Student: The target is a bacterial MoaF-like domain-containing protein: MFKYNGKAIVVDYENGYLFQIDYLSDSELKFTSLKERTDGGPMTETETYFYKELADDIFFVNWVEEAGVVVSQILDFNKMEVDTFMTWDQEAARGGRGHLVNHGVIRFPE

The starting nanobody, numbered sequentially, is: QVQLQESGGGSVQPGGSLTLSCAASGYLDNILYMGWFRQAPGKENEGVAAISNIRGYTTYADSVKGRFTISRDNAKDTVYLRMNSLKPEDTAIYYCASTTKLLGLSLDYDYWGQGTQVTVSS

Backbone model:
């Protein structure tokens, strides 16, 4: 069972992305952007997520969004930090895939 | 670490067309936007158009909607601004810029080209 099932976090990324993530069950989360999305992405979406606890309070969390963006996160609740790899279809990129590497901090919402 | 080189500026009569190009080189990882900005004589710099790296989402200033089109050729790391139905008020120095931040048309871009002149006169 995911330790944070029934909880929410805020991930505040260095590049300006700011999301709340609500863990609705062991297999479903909902992200909500806390800022306007100027990248054309949805303000909110419910995802099926897949996780593994890699070490004490460190999780590898992964999902595929409806538009085909893949998100992989390392959530370190000891340091309250997140590292994220995102990838999407991008014609002419290596392997036909665009990518983004992003670092941020975790906090619990009020 | 990102270098931007504009080309395609010039003089054209009202109603004419020009296409600007911006070639990006250097360390391009994590760039979120490339955009075009302009500064007319005696005016403040303003955002014209931006394109996001994710999804190719485009944003335009109201003054250019329907006349200008931003596009990106990912194989060449090049962004284009196709400008149609040009008016004298489009006369400006046009700058290419890129950023790693979620900015859209905001002016706080990280990297800037040197600019290319567009002149629209009869």
């Amino acid at each position: 069972m995911f330790k944070y099932n029934g909880k929410a976090i805020v991930v505040d990324y260095e590049n300006g992305y700011l999301f709340q993530i609500d863990y609705l069950s062991d297999s479903e989360l909902k992200f909500t952007s806390l800022k306007e999305r100027t990248d054309g992405g949805p303000m909110t979406e419910t995802e099926t997520y897949f996780y593994k606890e890699l070490a004490d309070d460190i999780f590898f969390v992964n999902w595929v969004e409806e538009a085909g963006v893949v998100v992989s996160q390392i959530l370190d609740f000891n340091k309250m930090e997140v590292d994220t790899f995102m990838t999407w279809d991008q014609e002419a990129a290596r392997g036909g895939r665009g990518h983004l590497v992003n670092h941020g901090v975790i906090r619990f919402p009020e | 670490q990102v270098q931007l080189q504009e080309s395609g500026g010039g003089s054209v009569q009202p109603g004419g067309s020009l296409t600007l190009s911006c070639a990006a080189s250097g360390y391009l990882d994590n760039i979120l936007y490339m955009g075009w900005f302009r500064q007319a004589p005696g005016k403040e710099n303003e955002g014209v158009a931006a394109i996001s790296n994710i999804r190719g989402y485009t944003t335009y200033a109201d003054s250019v909607k329907g006349r200008f089109t931003i596009s990106r050729d990912n194989a060449k790391d090049t962004v284009y601004l196709r400008m149609n139905s040009l008016k004298p008020e489009d006369t400006a120095i046009y700058y290419c810029a890129s950023t790693t931040k979620l900015l859209g048309l905001s002016l706080d871009y990280d990297y800037w080209g040197q600019g290319t002149q567009v002149t629209v006169s009869s």

Tutor: Every structure and binding effect here is predicted by computation, not measured.

Student: Binder Tyr33 in CDR1 hydrogen-bonds to target Thr38 and Asp39, and Arg55 in CDR2 rests on target Gly41. Is Y33N/R55P likely to hurt the interaction?

Tutor: Yes, it likely hurts badly. Asn33 holds no steady contact, Pro55 meets target Trp88, and the pose shifts. Either mutation could be responsible.

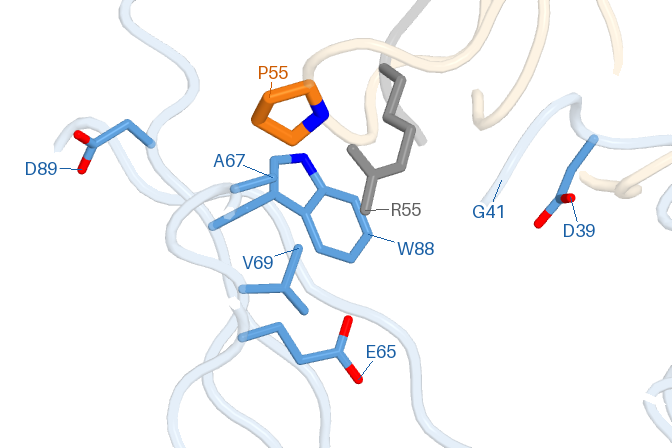
R55P near target Gly41 and Trp88, with the old side chain gray, the new orange and target residues blue. Throughout, dashed lines are the polar contacts of just the one model drawn; the text counts only contacts that most of the models share.

Student: Binder Ser52 in CDR2 lies against target Asp39, and Thr100 in CDR3 grazes target Asn15. What happens with S52G/T100R?

Tutor: Binding probably stays level, so the baseline stands. Gly52 loses its contact, and Arg100 still only brushes target Asn15.

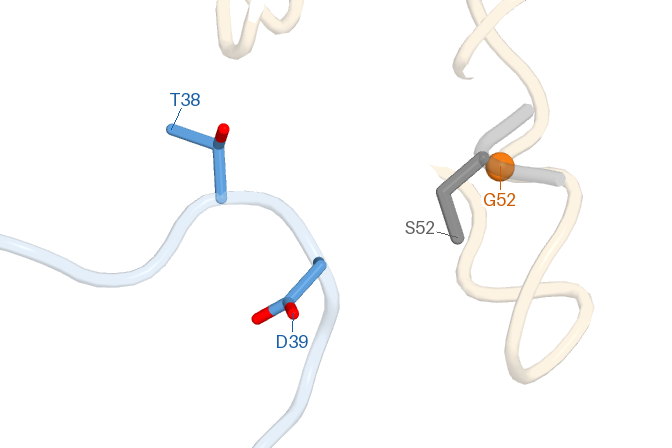
S52G beside target Thr38 and Asp39.

Student: Take binder Tyr33 again, with its bonds to target Thr38 and Asp39. How would you classify Y33I?

Tutor: Enhancing, by prediction, and it becomes the baseline. Ile33 hardly reaches target Thr38, but binder Ser52 gains a hydrogen bond to the backbone of target Asp39. Removing the ring may let that loop settle differently.

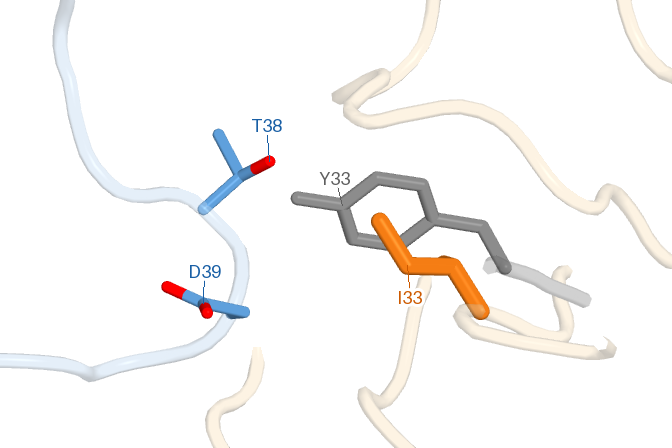
Y33I beside target Thr38 and Asp39.

Student: Binder Leu102 in CDR3 pairs backbones with target Asn15 and packs against Gly16, Tyr17, Thr38 and Asp39. What is your verdict on L102M?

Tutor: Neutral; predicted binding is flat, and we keep leucine. Met102 retains the backbone bond and reaches target Lys35 and Arg37 in place of Gly16 and Thr38. A flexible hydrophobic chain seems an even trade.

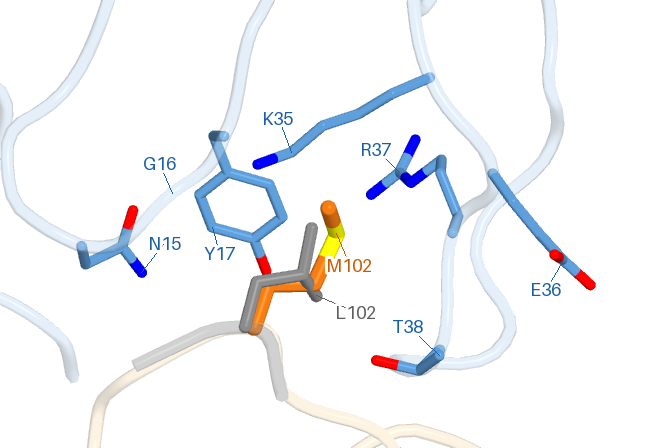
L102M among target Asn15, Tyr17, Lys35 and Arg37.

Student: Binder Ser52 now hydrogen-bonds to target Asp39. Does S52E enhance binding?

Tutor: No, it is predicted to reduce it. Glu52 loses that bond, although binder Arg55 gains salt bridges to target Asp39 and Glu65. A longer, negative side chain probably sits poorly beside an aspartate.

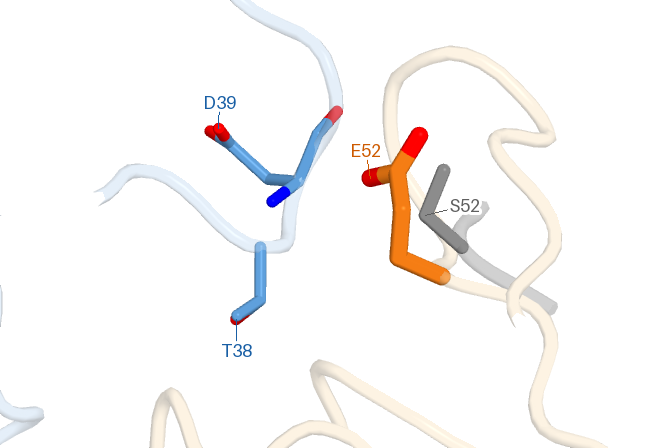
S52E beside target Thr38 and Asp39.

Student: Binder Ile31 in CDR1 only skims target Trp88. Is I31R likely to hurt?

Tutor: Yes, it likely does. Arg31 merely brushes target Trp88 and Gln90, and binder Lys101 leaves target Asn15. These small changes offer no clear explanation.

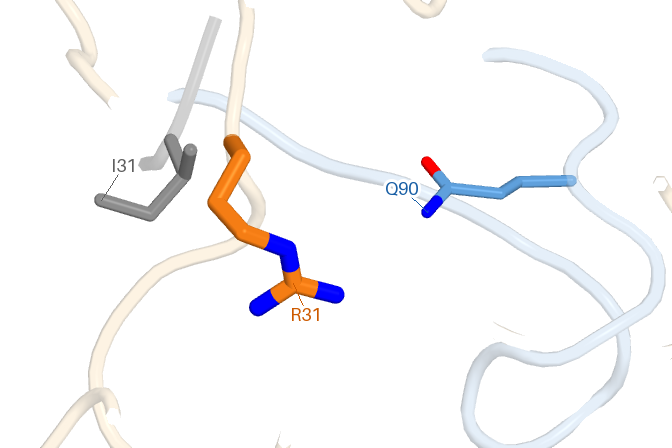
I31R near target Gln90.

Student: Binder Leu103 in CDR3 hydrogen-bonds through its backbone to target Thr38. What happens with L103F?

Tutor: Binding probably deteriorates. That bond survives, but binder Thr100 loses its bond to target Asn15, and binder Ile54 leaves target Asp39. The ring adds no contact and may disturb the loop.

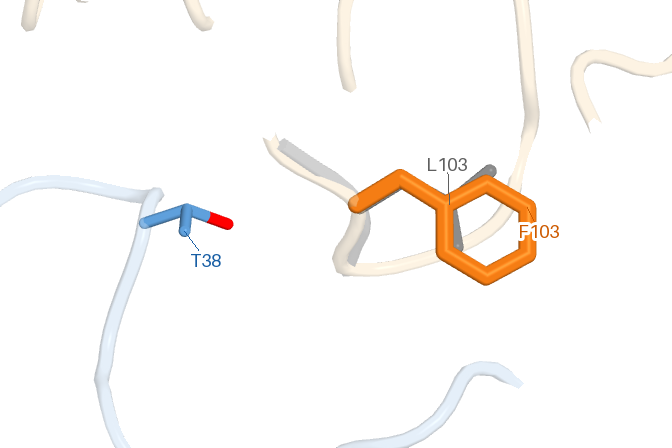
L103F beside target Thr38.

Student: Next along, binder Gly104 just grazes target Thr38. How would you classify G104V?

Tutor: Detrimental, in the prediction. Val104 packs against target Thr38, but binder Thr100 and Asn74 lose their bonds to target Asn15 and Ala92. The local gain may cost fit elsewhere.

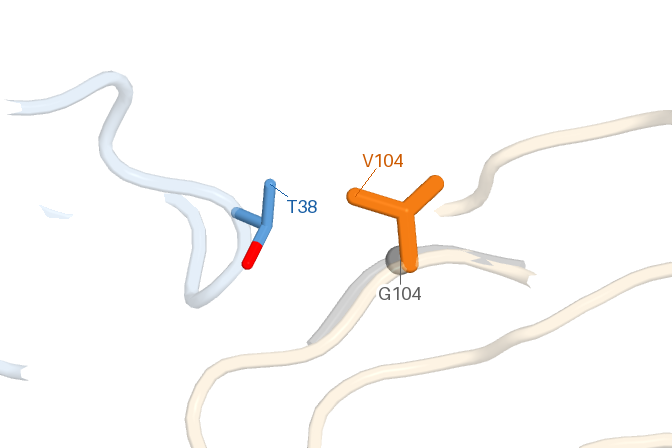
G104V beside target Thr38.

Student: Binder Ile54 in CDR2 contacts target Asp39 and Trp88, while Leu102 lies between target Tyr17 and Asp39. Your verdict on I54F/L102I?

Tutor: Unfavourable; predicted binding goes down. Phe54 additionally reaches target Val69 and Met86, while Ile102 keeps only the Asn15 bond and Tyr17 contact. That lost packing may outweigh the gain, but neither mutation is isolated.

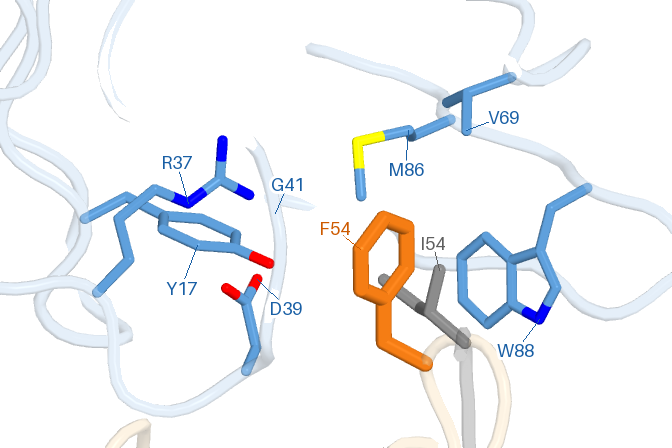
I54F among target Asp39, Val69, Met86 and Trp88.

Student: Return to binder Gly104, at the edge of target Thr38. Does G104T enhance binding?

Tutor: No, predicted binding is essentially unaltered, so glycine stays. Thr104 packs against target Thr38 as valine does, but without breaking those other bonds. Since the two are similar in shape, the hydroxyl may suit this polar spot better than a methyl.

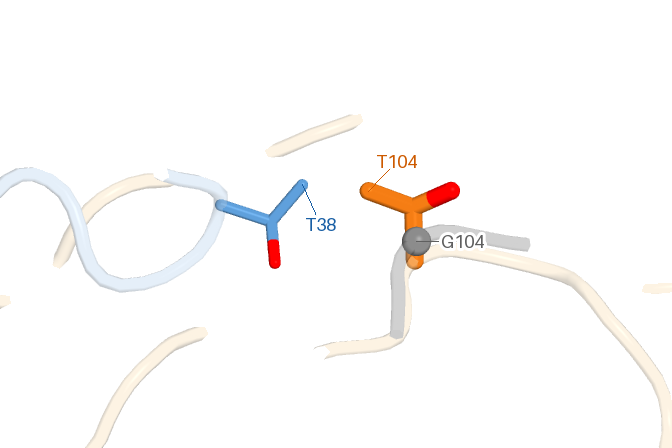
G104T beside target Thr38.

Student: Binder Leu102 still bonds to target Asn15 and packs beside Tyr17. Is L102F likely to hurt?

Tutor: Yes, a large loss is predicted. Phe102 keeps leucine's contacts and adds target Arg37, but binder Thr100 and Lys101 let go of target Asn15, and binder Leu32 leaves target Tyr17. A rigid ring may displace neighbours that leucine and methionine accommodate.

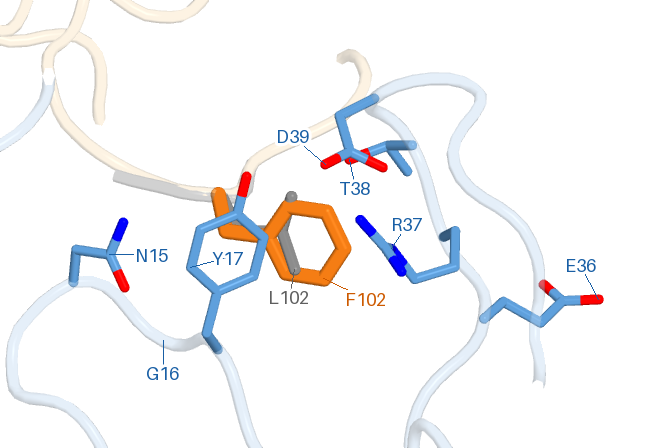
L102F among target Asn15, Tyr17, Arg37 and Asp39.

Student: What happens with S52G alone, given binder Ser52's hydrogen bond to target Asp39?

Tutor: Binding probably improves, giving a new baseline. Gly52 makes little contact, but binder Ile54 now pairs backbones with target Asp39, and binder Tyr57 bonds to target Glu36. Dropping the side chain may let CDR2 nestle closer. The earlier level result has Tyr33 and Arg100 present, so context seems to matter.

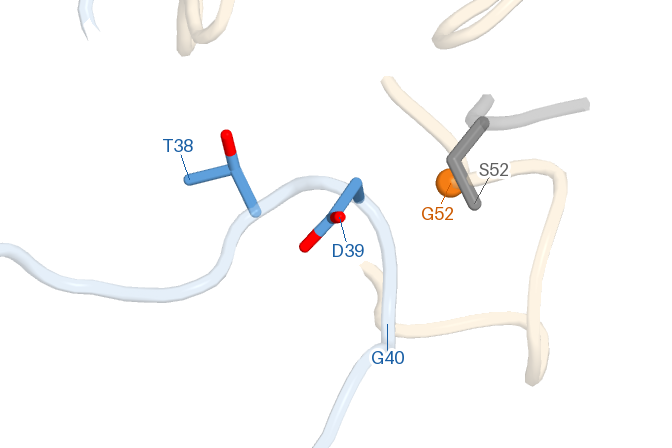
S52G beside target Thr38, Asp39 and Gly40.

Student: Binder Leu28 in CDR1 has no steady contact, while Tyr57 in CDR2 bonds to target Glu36 and covers Thr38 and Gly40. How would you classify L28T/Y57K?

Tutor: Predicted to be enhancing, and both are carried forward. Lys57 forms a salt bridge with target Glu36, Thr28's backbone bonds to target Gln90, and binder Asp29 engages target Ala93 and Arg94. Charge pairing plausibly helps, though the credit cannot be divided.

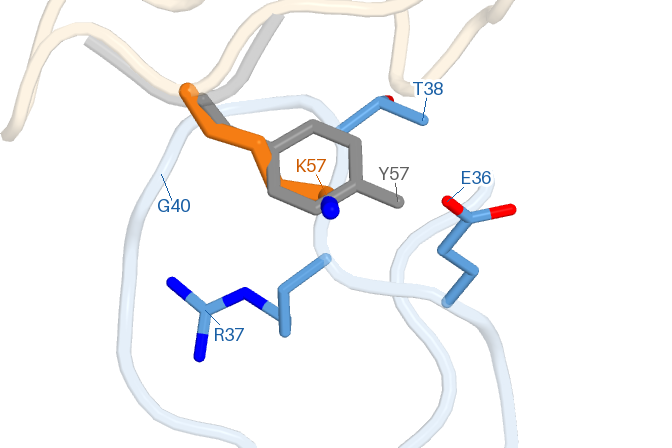
Y57K beside target Glu36, Thr38 and Gly40.

Student: Binder Asp29 in CDR1 touches target Ala93 and bonds to the backbones of Arg94 and His99, while Lys57 pairs with target Glu36. Your verdict on D29Y/K57Y?

Tutor: Unfavourable; binding is expected to fall. Tyr29 rests on target Arg94 and His99 without those bonds, and Tyr57 trades the salt bridge for a hydrogen bond. Either change could contribute.

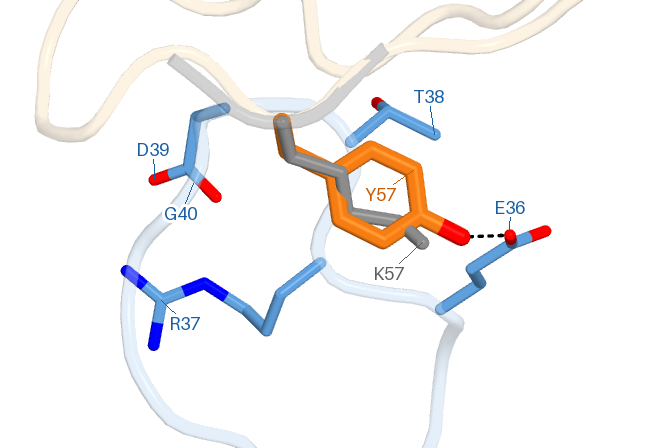
K57Y beside target Glu36, Thr38 and Gly40.

Student: Binder Asn30 in CDR1 leans on target His99. Does N30S enhance binding?

Tutor: No, predicted binding is about the same, so asparagine remains. Ser30 hydrogen-bonds to the backbone and side chain of target His99. Those bonds may simply replace ones to water.

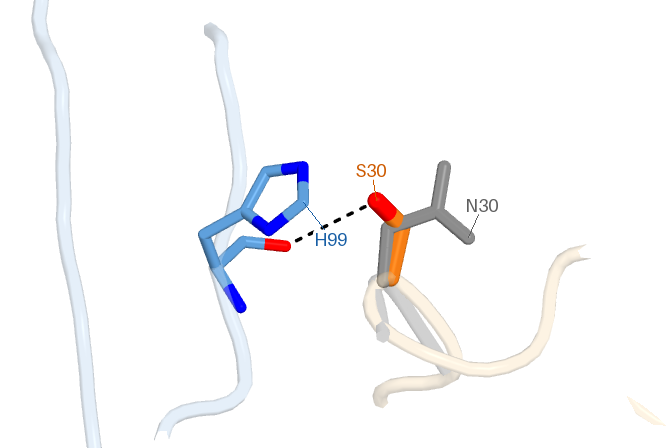
N30S beside target His99.

Student: Is D29G likely to hurt, given binder Asp29's contacts with target Ala93, Arg94 and His99?

Tutor: No, the interaction probably stays the same, and the baseline is unchanged. Gly29 keeps only the backbone bond with target His99. That bond, which tyrosine lacks, may matter more than the side chain.

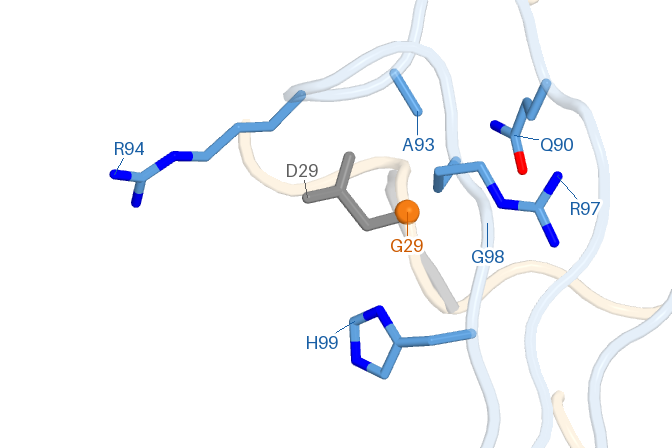
D29G near target Ala93, Arg94 and His99.

Student: Binder Lys57 pairs with target Glu36, and Leu103's backbone bonds to target Thr38. What happens with K57Q/L103Y?

Tutor: Binding probably deteriorates sharply. Gln57 loses the salt bridge, Tyr103 keeps just the backbone bond, and CDR1 releases target Gln90, Ala93 and Arg94. Both the missing charge and another ring at 103 are plausible causes.

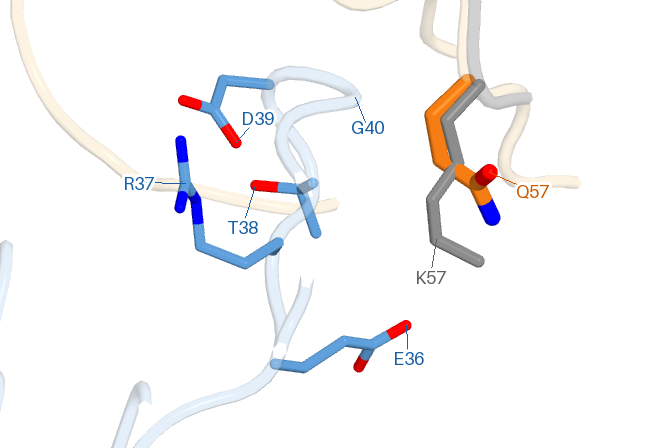
K57Q beside target Glu36, Thr38 and Gly40.

Student: Which design comes out best overall?

Tutor: The one carrying L28T/Y33I/S52G/Y57K, with a confidently modelled interface and much better predicted binding than the start: QVQLQESGGGSVQPGGSLTLSCAASGYTDNILIMGWFRQAPGKENEGVAAIGNIRGKTTYADSVKGRFTISRDNAKDTVYLRMNSLKPEDTAIYYCASTTKLLGLSLDYDYWGQGTQVTVSS

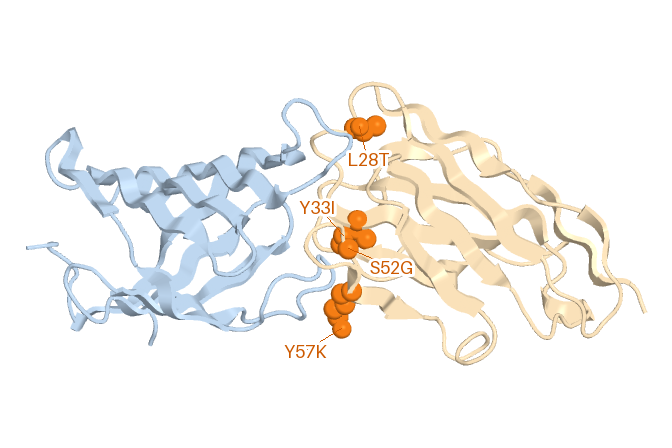
The final complex, with the target pale blue, the binder pale orange and the changed side chains as orange spheres.

Student: So what does this target want from a binder?

Tutor: The predictions favour a close fit around the target's loop from Glu36 to Gly40. On the binder, that means isoleucine at 33, glycine at 52, Ile54 spanning target Asp39 and Trp88, and probably lysine at 57, facing target Glu36.

Binder position 102 suits leucine or methionine beside target Tyr17. Backbone bonds hold much of the rest: binder 100 and 102 to target Asn15, 103 to Thr38, 28 to Gln90, and 29 to His99. The binder tolerates glycine at 29, serine at 30 and threonine at 104.

The predictions argue against aromatic rings at binder 102 and 103, glutamate at 52, arginine at 31 and valine at 104. They give little reward for extra contacts that come at a neighbour's expense.